User: The target is a bacterial CDGSH iron-sulfur domain-containing protein, and the binder is an 80-residue minibinder.

Target sequence: MANEVTAREDGPYLVPGTATYTDADGNEQTTSGSMMALCRCGQSSNKPFCDGTHRKVDFKAPAITLKLNEA

Starting binder: SLHVRGGVITLGAKGVTPRELPNYLQEIVVALDLHDDIRMVILFVRKSKLVERHIRKFRKVLKNYPIDGEPPKLIVKYVN

Predicted structure:
Amino acid sequence: MANEVTAREDGPYLVPGTATYTDADGNEQTTSGSMMALCRCGQSSNKPFCDGTHRKVDFKAPAITLKLNEA
Amino acid sequence: SLHVRGGVITLGAKGVTPRELPNYLQEIVVALDLHDDIRMVILFVRKSKLVERHIRKFRKVLKNYPIDGEPPKLIVKYVN
């Protein structure tokens, strides 16, 4: 299904699909939509998810696409 | 469902529950990252103290995505 992870230029990792996780309150959550944006800059207030802080801190990093191999 | 058209993101014409909202807000951040022309976000949500807290945090997120020095306008429509 998901076969590529895109690290955006100066931005987050974009991961296709949805994920189930346990939040800080111990509740099970499932992400919405077809993509997740994960923090790359290390400064999000909502880790592991991007909250746009990479723009505030002027984070710099190249765009790279990772094609995932079968596990 | 989330719609993106003409610089406007619209979420939840039928109303989003308080438990659903954080995950949809994360989906909106994906859209804000992918689209450089978002000037308005419209949310149809059920009113609750939990939803109001999420909206307050989300207003801070929108400050990271300005157009011409202004964050996107956030319009919240409370539905039952």

What site does the binder cover?

Expert: Its first helix lies across a largely polar target patch (Tyr21 and Gln29 to Gly33) and a hydrophobic one (Met35 to Ala37, Phe49 and Cys50), reaching the target's Arg8. Its second helix and the following loop meet the target's Asp51, Gly52 and Arg55. All structures and outcomes here come from computed predictions, with no measured affinities behind them.

User: The starting binder is our working design. Is the N23Y candidate a stronger binder?

Expert: No, it's predicted to be much weaker. The binder's Asn23 hydrogen bonds to the target's Tyr21, Gln29 and Thr30 backbone. Tyrosine keeps only Gln29 as a partner, suggesting that a compact amide suits this polar patch better than a large ring.

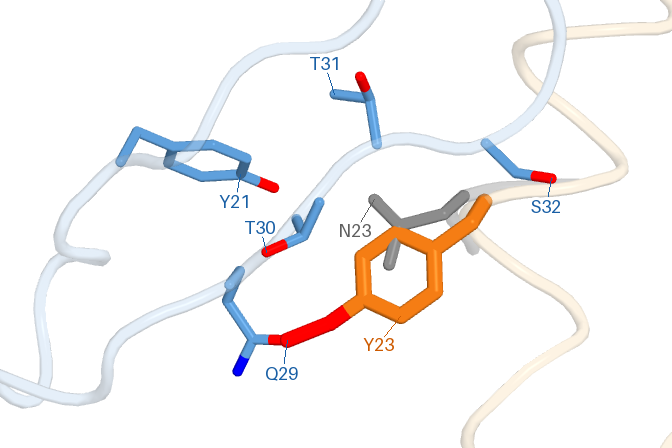
N23Y is shown with the old side chain in gray, the new one in orange, and target residues Tyr21 and Gln29 to Ser32 in blue. Only one of the repeated predictions is pictured each time, with dashes for its possible hydrogen bonds; the discussion ignores those that don't recur across predictions.

User: If we swap in E27V, does the binder hold onto the target any differently?

Expert: Yes, it's expected to lose some hold. The binder's Glu27 hydrogen bonds to the target's Ser32 and rests against Gly33. Valine still touches Ser32 but cannot bond to its hydroxyl, which probably explains the loss.

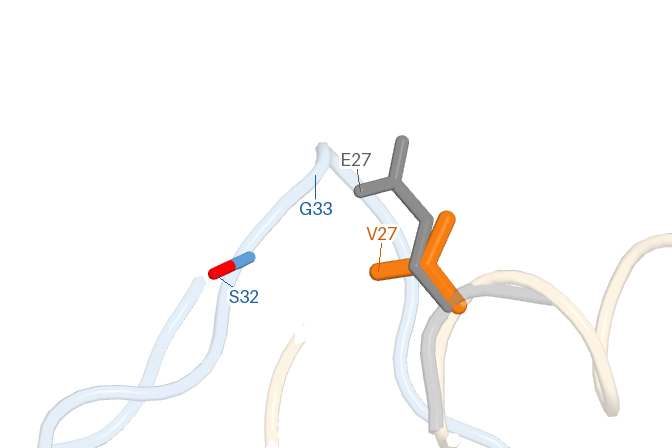
E27V is shown beside target residues Ser32 and Gly33.

User: Say whether L34F with Y65F raises binding.

Expert: It doesn't; it lowers predicted binding. The binder's Phe34 meets the target's Arg8 and Leu14 as leucine does, while Phe65 keeps the target's Gly52 and Arg55 and adds Asp51. Despite other gains, the binder's Val30 loses the target's Met35 and Met36. That may be the cost, though neither mutation can be blamed alone.

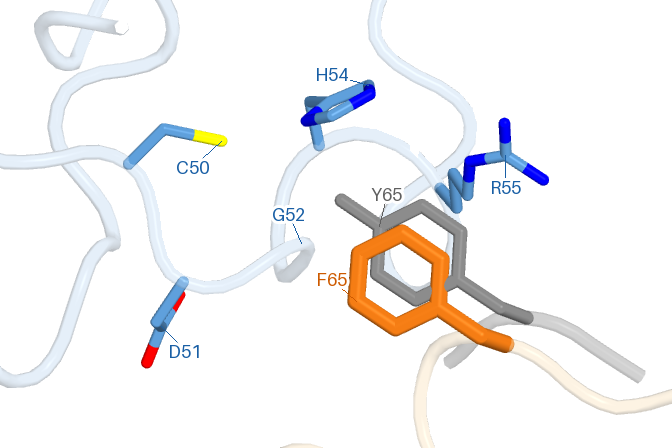
Y65F is shown with target residues Asp51, Gly52 and Arg55.

User: Does V61Y help or hurt?

Expert: It hurts badly in the prediction. Val61, on the binder's second helix, sits against the target's Asp51. With tyrosine, the complex has no reliable modelled arrangement, so there are no new contacts to interpret. The ring may simply be too large.

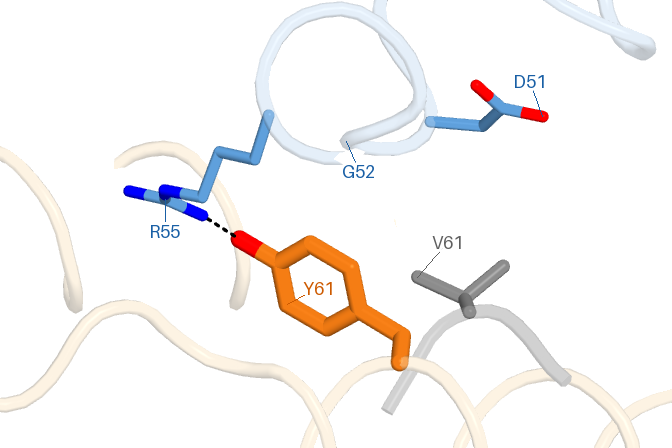
V61Y is shown near target residues Asp51, Gly52 and Arg55.

User: Rate N64E: helps, hurts, or neutral?

Expert: Hurts, as modelled. The binder's Asn64 hydrogen bonds to the backbone of the target's Asp51. Glutamate reaches the target's Arg55 and Lys56 but gives up that bond, plausibly because a carboxylate cannot donate to a backbone carbonyl as an amide can.

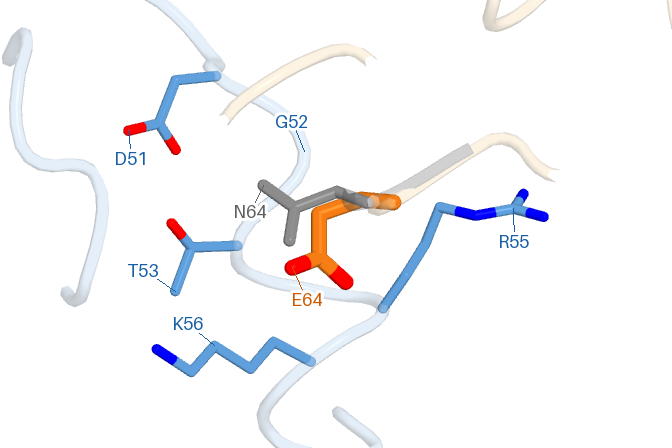
N64E is shown with target residues Asp51, Gly52, Arg55 and Lys56.

User: Were the binder to carry E27D, how would it fare relative to the working design?

Expert: Likely better, according to the prediction. The binder's Asp27 keeps the hydrogen bond to the target's Ser32 and adds one to the Gly33 backbone. The binder's Arg19 also engages the target's Asn27 and Gln29, and its Gln26 bonds to the target's Cys50 backbone. The shorter acid may seat the helix more snugly. E27D joins the working design.

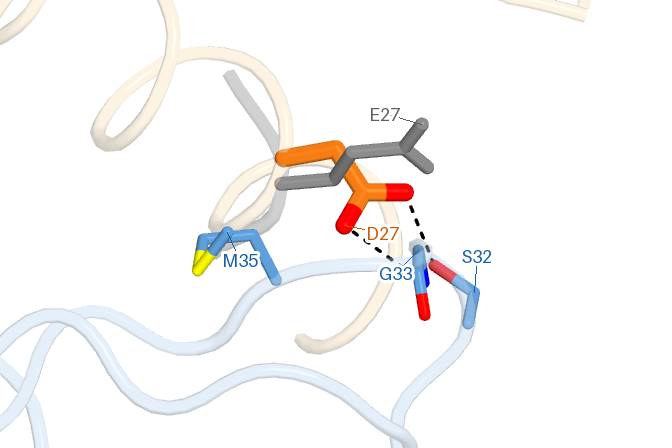
E27D is shown beside target residues Ser32, Gly33 and Met35.

User: Is the Y65R candidate a stronger binder?

Expert: No, its computed binding is far weaker. The binder's loop residue Tyr65 lies against the target's Gly52 and Arg55 and bonds to the Gly52 backbone. The arginine candidate cannot be placed with confidence; repulsion from Arg55 is one possible cause.

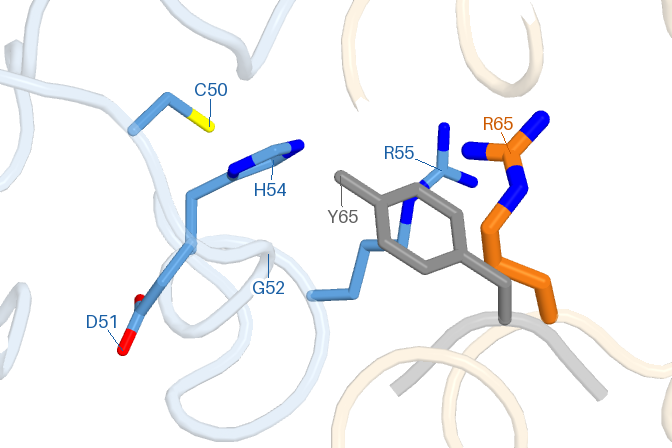
Y65R is shown with target residues Gly52, His54 and Arg55.

User: If we swap in N23D and Y24W, does the hold change?

Expert: Yes, the predicted hold drops sharply. The binder's Asp23 keeps the bond to the target's Tyr21 but loses those to Gln29, Thr30 and Ser32. The binder's Trp24 touches Ser32 just as tyrosine does. Losing the amide is a plausible cause, as with N23Y, but tryptophan could contribute.

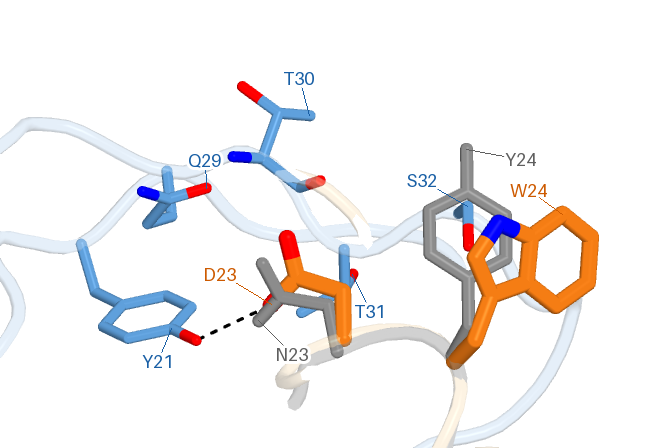
N23D and Y24W are shown with target residues Tyr21 and Gln29 to Ser32.

User: Say whether V30H raises binding.

Expert: It doesn't; modelled binding falls a long way. The binder's Val30 nestles against the target's Met35, Met36 and Ala37. Histidine yields no trustworthy placement, perhaps because a larger, polar ring fits this hydrophobic patch poorly.

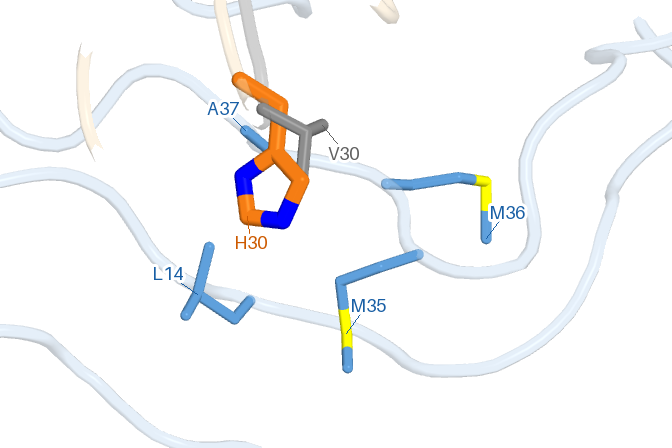
V30H is shown against target residues Leu14, Met35, Met36 and Ala37.

User: Does V29P help or hurt?

Expert: It's predicted to hurt greatly. Proline touches the target's Cys50 as valine does, but the binder's Arg19, Asn23 and Gln26 all lose interactions. Proline lacks the backbone NH that a helix relies on, so it probably distorts the first helix.

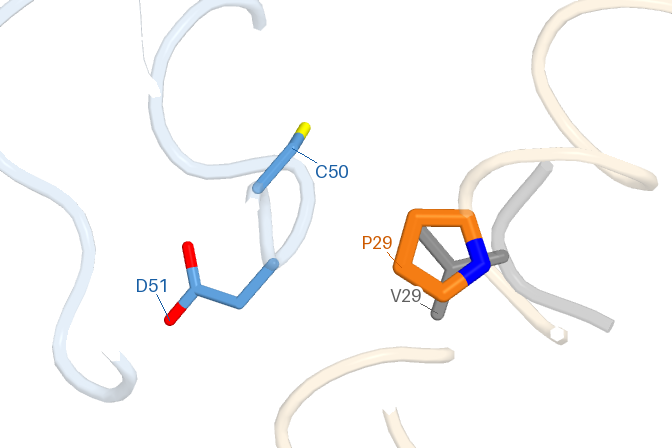
V29P is shown beside target residues Cys50 and Asp51.

User: Rate R19E with P66D: helps, hurts, or neutral?

Expert: Hurts, by the prediction. The binder's Arg19 contacts the target's Asn27 and Gln29, whereas Glu19 only grazes Gln29. The binder's Pro66 has no stable partner, while Asp66 gains a salt bridge to the target's Lys56 and a bond to Arg55. However, the binder's Gln26 loses its bond to the target's Cys50. The losses seem to outweigh the gains, with each mutation's share unknown.

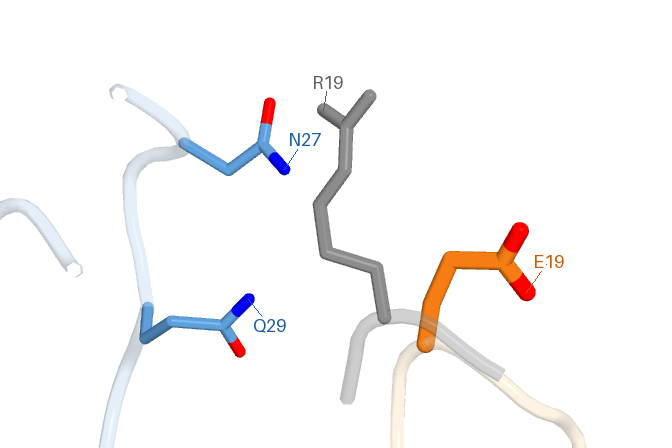
R19E is shown with target residues Asn27 and Gln29.

User: Were the binder to carry D33E and M40E, how would it fare against the working design?

Expert: It's expected to fare better. The binder's Glu33 keeps aspartate's salt bridge to the target's Arg8 and its contact with Pro12, and adds a hydrogen bond to His54, although the binder's Tyr65 loses its bond to the target's Gly52. Binder position 40, on a strand, makes no lasting target contact either way. The longer reach at 33 is a reasonable explanation, but its effect isn't isolated. Both mutations join E27D in the working design.

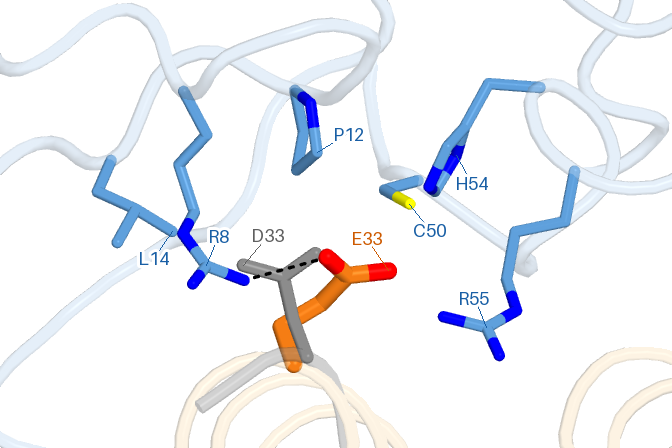
D33E is shown with target residues Arg8, Pro12 and His54.

User: Is the E33P candidate a stronger binder?

Expert: No, it's modelled as far weaker, and no dependable complex emerges. Proline removes the acid that pairs with the target's Arg8 and bonds to His54, and it may also disturb the binder's helix.

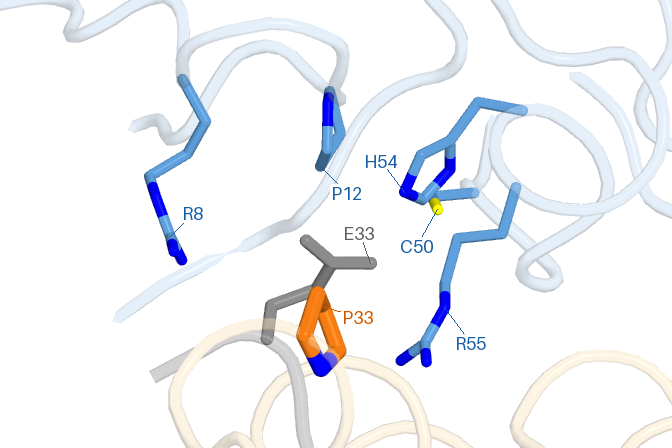
E33P is shown near target residues Arg8, Pro12 and His54.

User: If we swap in V61F, does the binder hold on any differently?

Expert: Yes, it's predicted to hold much less well. Phenylalanine keeps valine's contact with the target's Asp51 and adds Asn46, while the binder's Arg19 loses its bond to the target's Gln29. Those contacts hardly explain so large a drop, but together with V61Y it suggests that aromatic bulk is unwelcome here.

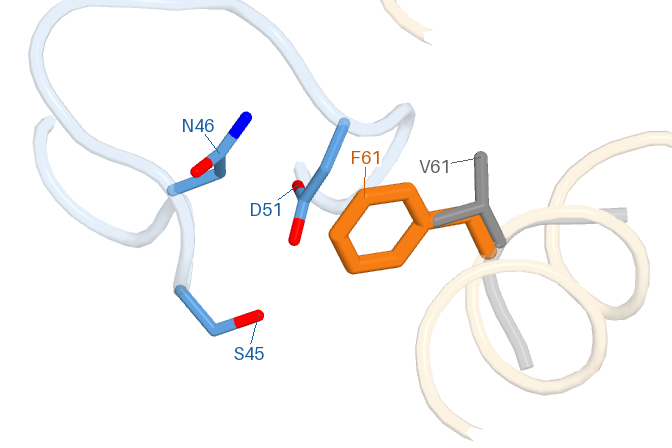
V61F is shown with target residues Ser45, Asn46 and Asp51.

User: Say whether E33R with Y65T raises binding.

Expert: It doesn't; computed binding drops steeply, and the binder's placement becomes uncertain. Arginine puts a positive charge where glutamate pairs with the target's Arg8, and threonine removes the ring lying against the target's Gly52 and Arg55. Either or both could be responsible.

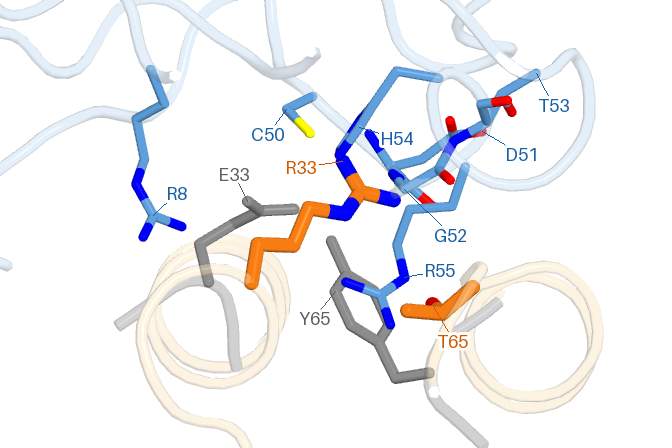
E33R and Y65T are laid onto the working design's pose, with target residues Arg8, Gly52, His54 and Arg55.

User: Does R19H help or hurt?

Expert: Neither, in the prediction. Histidine loses arginine's contact with the target's Asn27 but keeps the bond to Gln29. That bond uses the binder's backbone, which may explain the tolerance. The working design keeps Arg19.

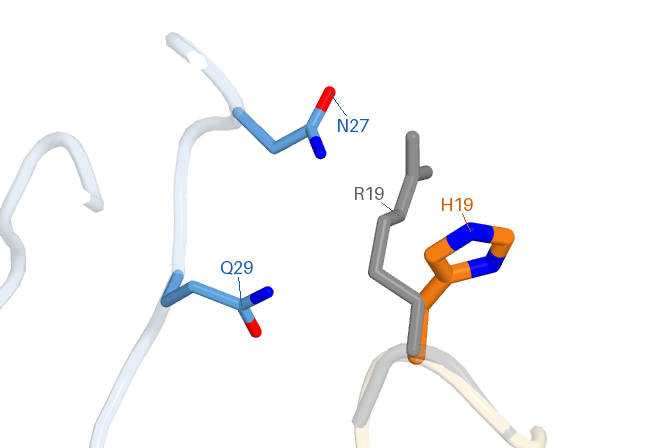
R19H is shown beside target residues Asn27 and Gln29.

User: Rate R19D with N64F: helps, hurts, or neutral?

Expert: Hurts a great deal, as computed. The binder's Asp19 loses the target's Asn27 and scarcely reaches Gln29. The binder's Phe64 spreads onto the target's Thr53, Arg55 and Lys56 but forfeits the bond to the Asp51 backbone. Broader contact apparently fails to replace the lost hydrogen bonds, though the two mutations' effects can't be separated.

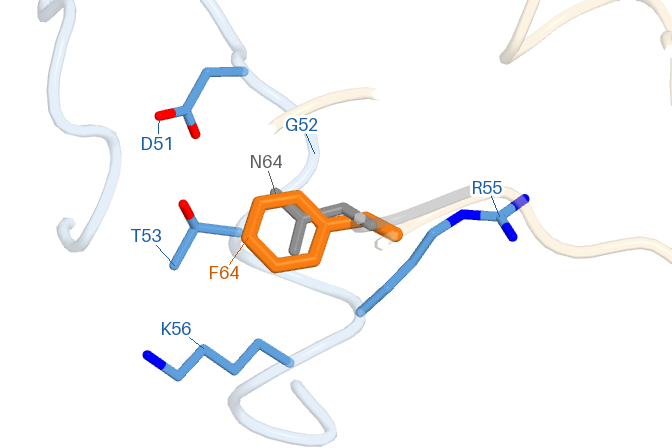
N64F is shown with target residues Asp51, Thr53, Arg55 and Lys56.

User: Were the binder to carry Q26N, how would it compare with the working design?

Expert: Likely worse, the prediction says. The binder's Gln26 bridges the backbones of the target's Ala37 and Cys50 while resting on Phe49. Asparagine keeps Ala37 and Phe49 but seems too short to reach Cys50 as well. The binder's Arg19 and Asn23 also lose hydrogen bonds.

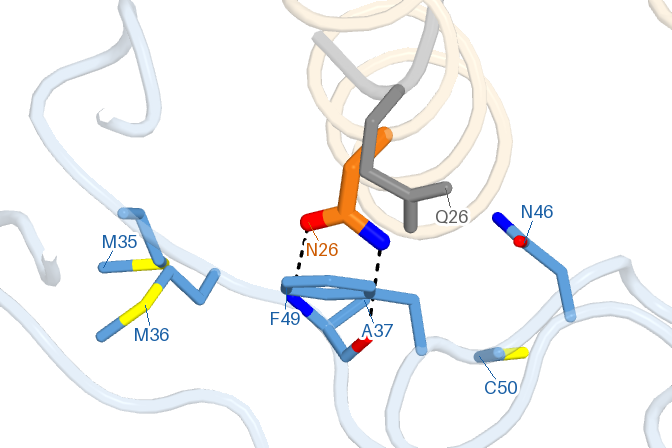
Q26N is shown among target residues Ala37, Phe49 and Cys50.

User: Is the candidate with E33D and N64Q a stronger binder?

Expert: No, it's expected to be much weaker. The binder's Asp33 retains the salt bridge to the target's Arg8 but loses His54. The binder's Gln64 bonds to the backbone of the target's Lys56 instead of Asp51. Side-chain length may matter at both positions, but this pair doesn't show which matters more.

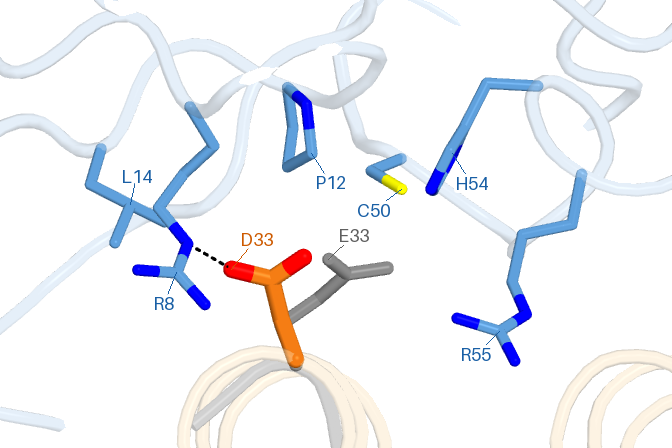
E33D is shown with target residues Arg8, Pro12 and His54.

User: Which design comes out best overall?

Expert: The one carrying E27D, D33E and M40E. It's predicted to bind far better than the starting binder, with a confidently modelled interface.

Final binder: SLHVRGGVITLGAKGVTPRELPNYLQDIVVALELHDDIREVILFVRKSKLVERHIRKFRKVLKNYPIDGEPPKLIVKYVN

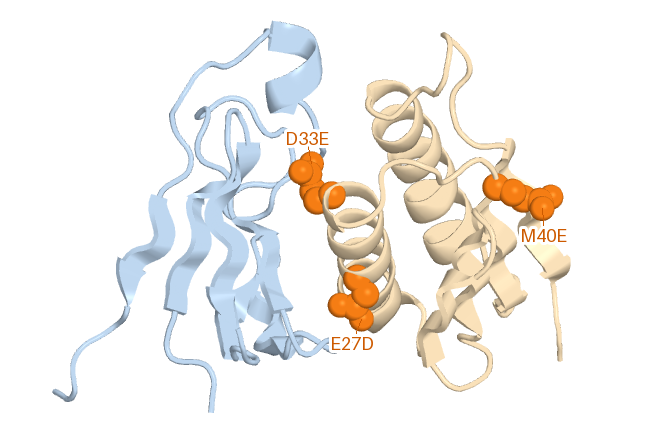
The whole final complex is shown with the target in pale blue, the binder in pale orange, and the side chains that differ from the start as orange spheres.

User: What does this target want from a binder?

Expert: The predictions favor a first helix whose polar side chains match their partners in length and chemistry. That means Asn23 for the target's Tyr21, Gln29 and Thr30; Gln26 for the target's Ala37 and Cys50 backbones; and Asp27 for the target's Ser32 and Gly33. The binder's Glu33 appears to suit the target's Arg8 and His54, though its gain comes alongside M40E.

They also favor compact valines at binder positions 29, 30 and 61, Asn64 to bond to the target's Asp51 backbone, and Tyr65 against the target's Gly52 and Arg55. Binder position 19 accepts arginine or histidine, while acids there appear only in paired mutations that fare worse.

They disfavor proline in the first helix, rings at binder positions 23, 30 and 61, removing the acid at 27 or 33, arginine at 65, and trading hydrogen bonds to the target's backbone for broader surface contact.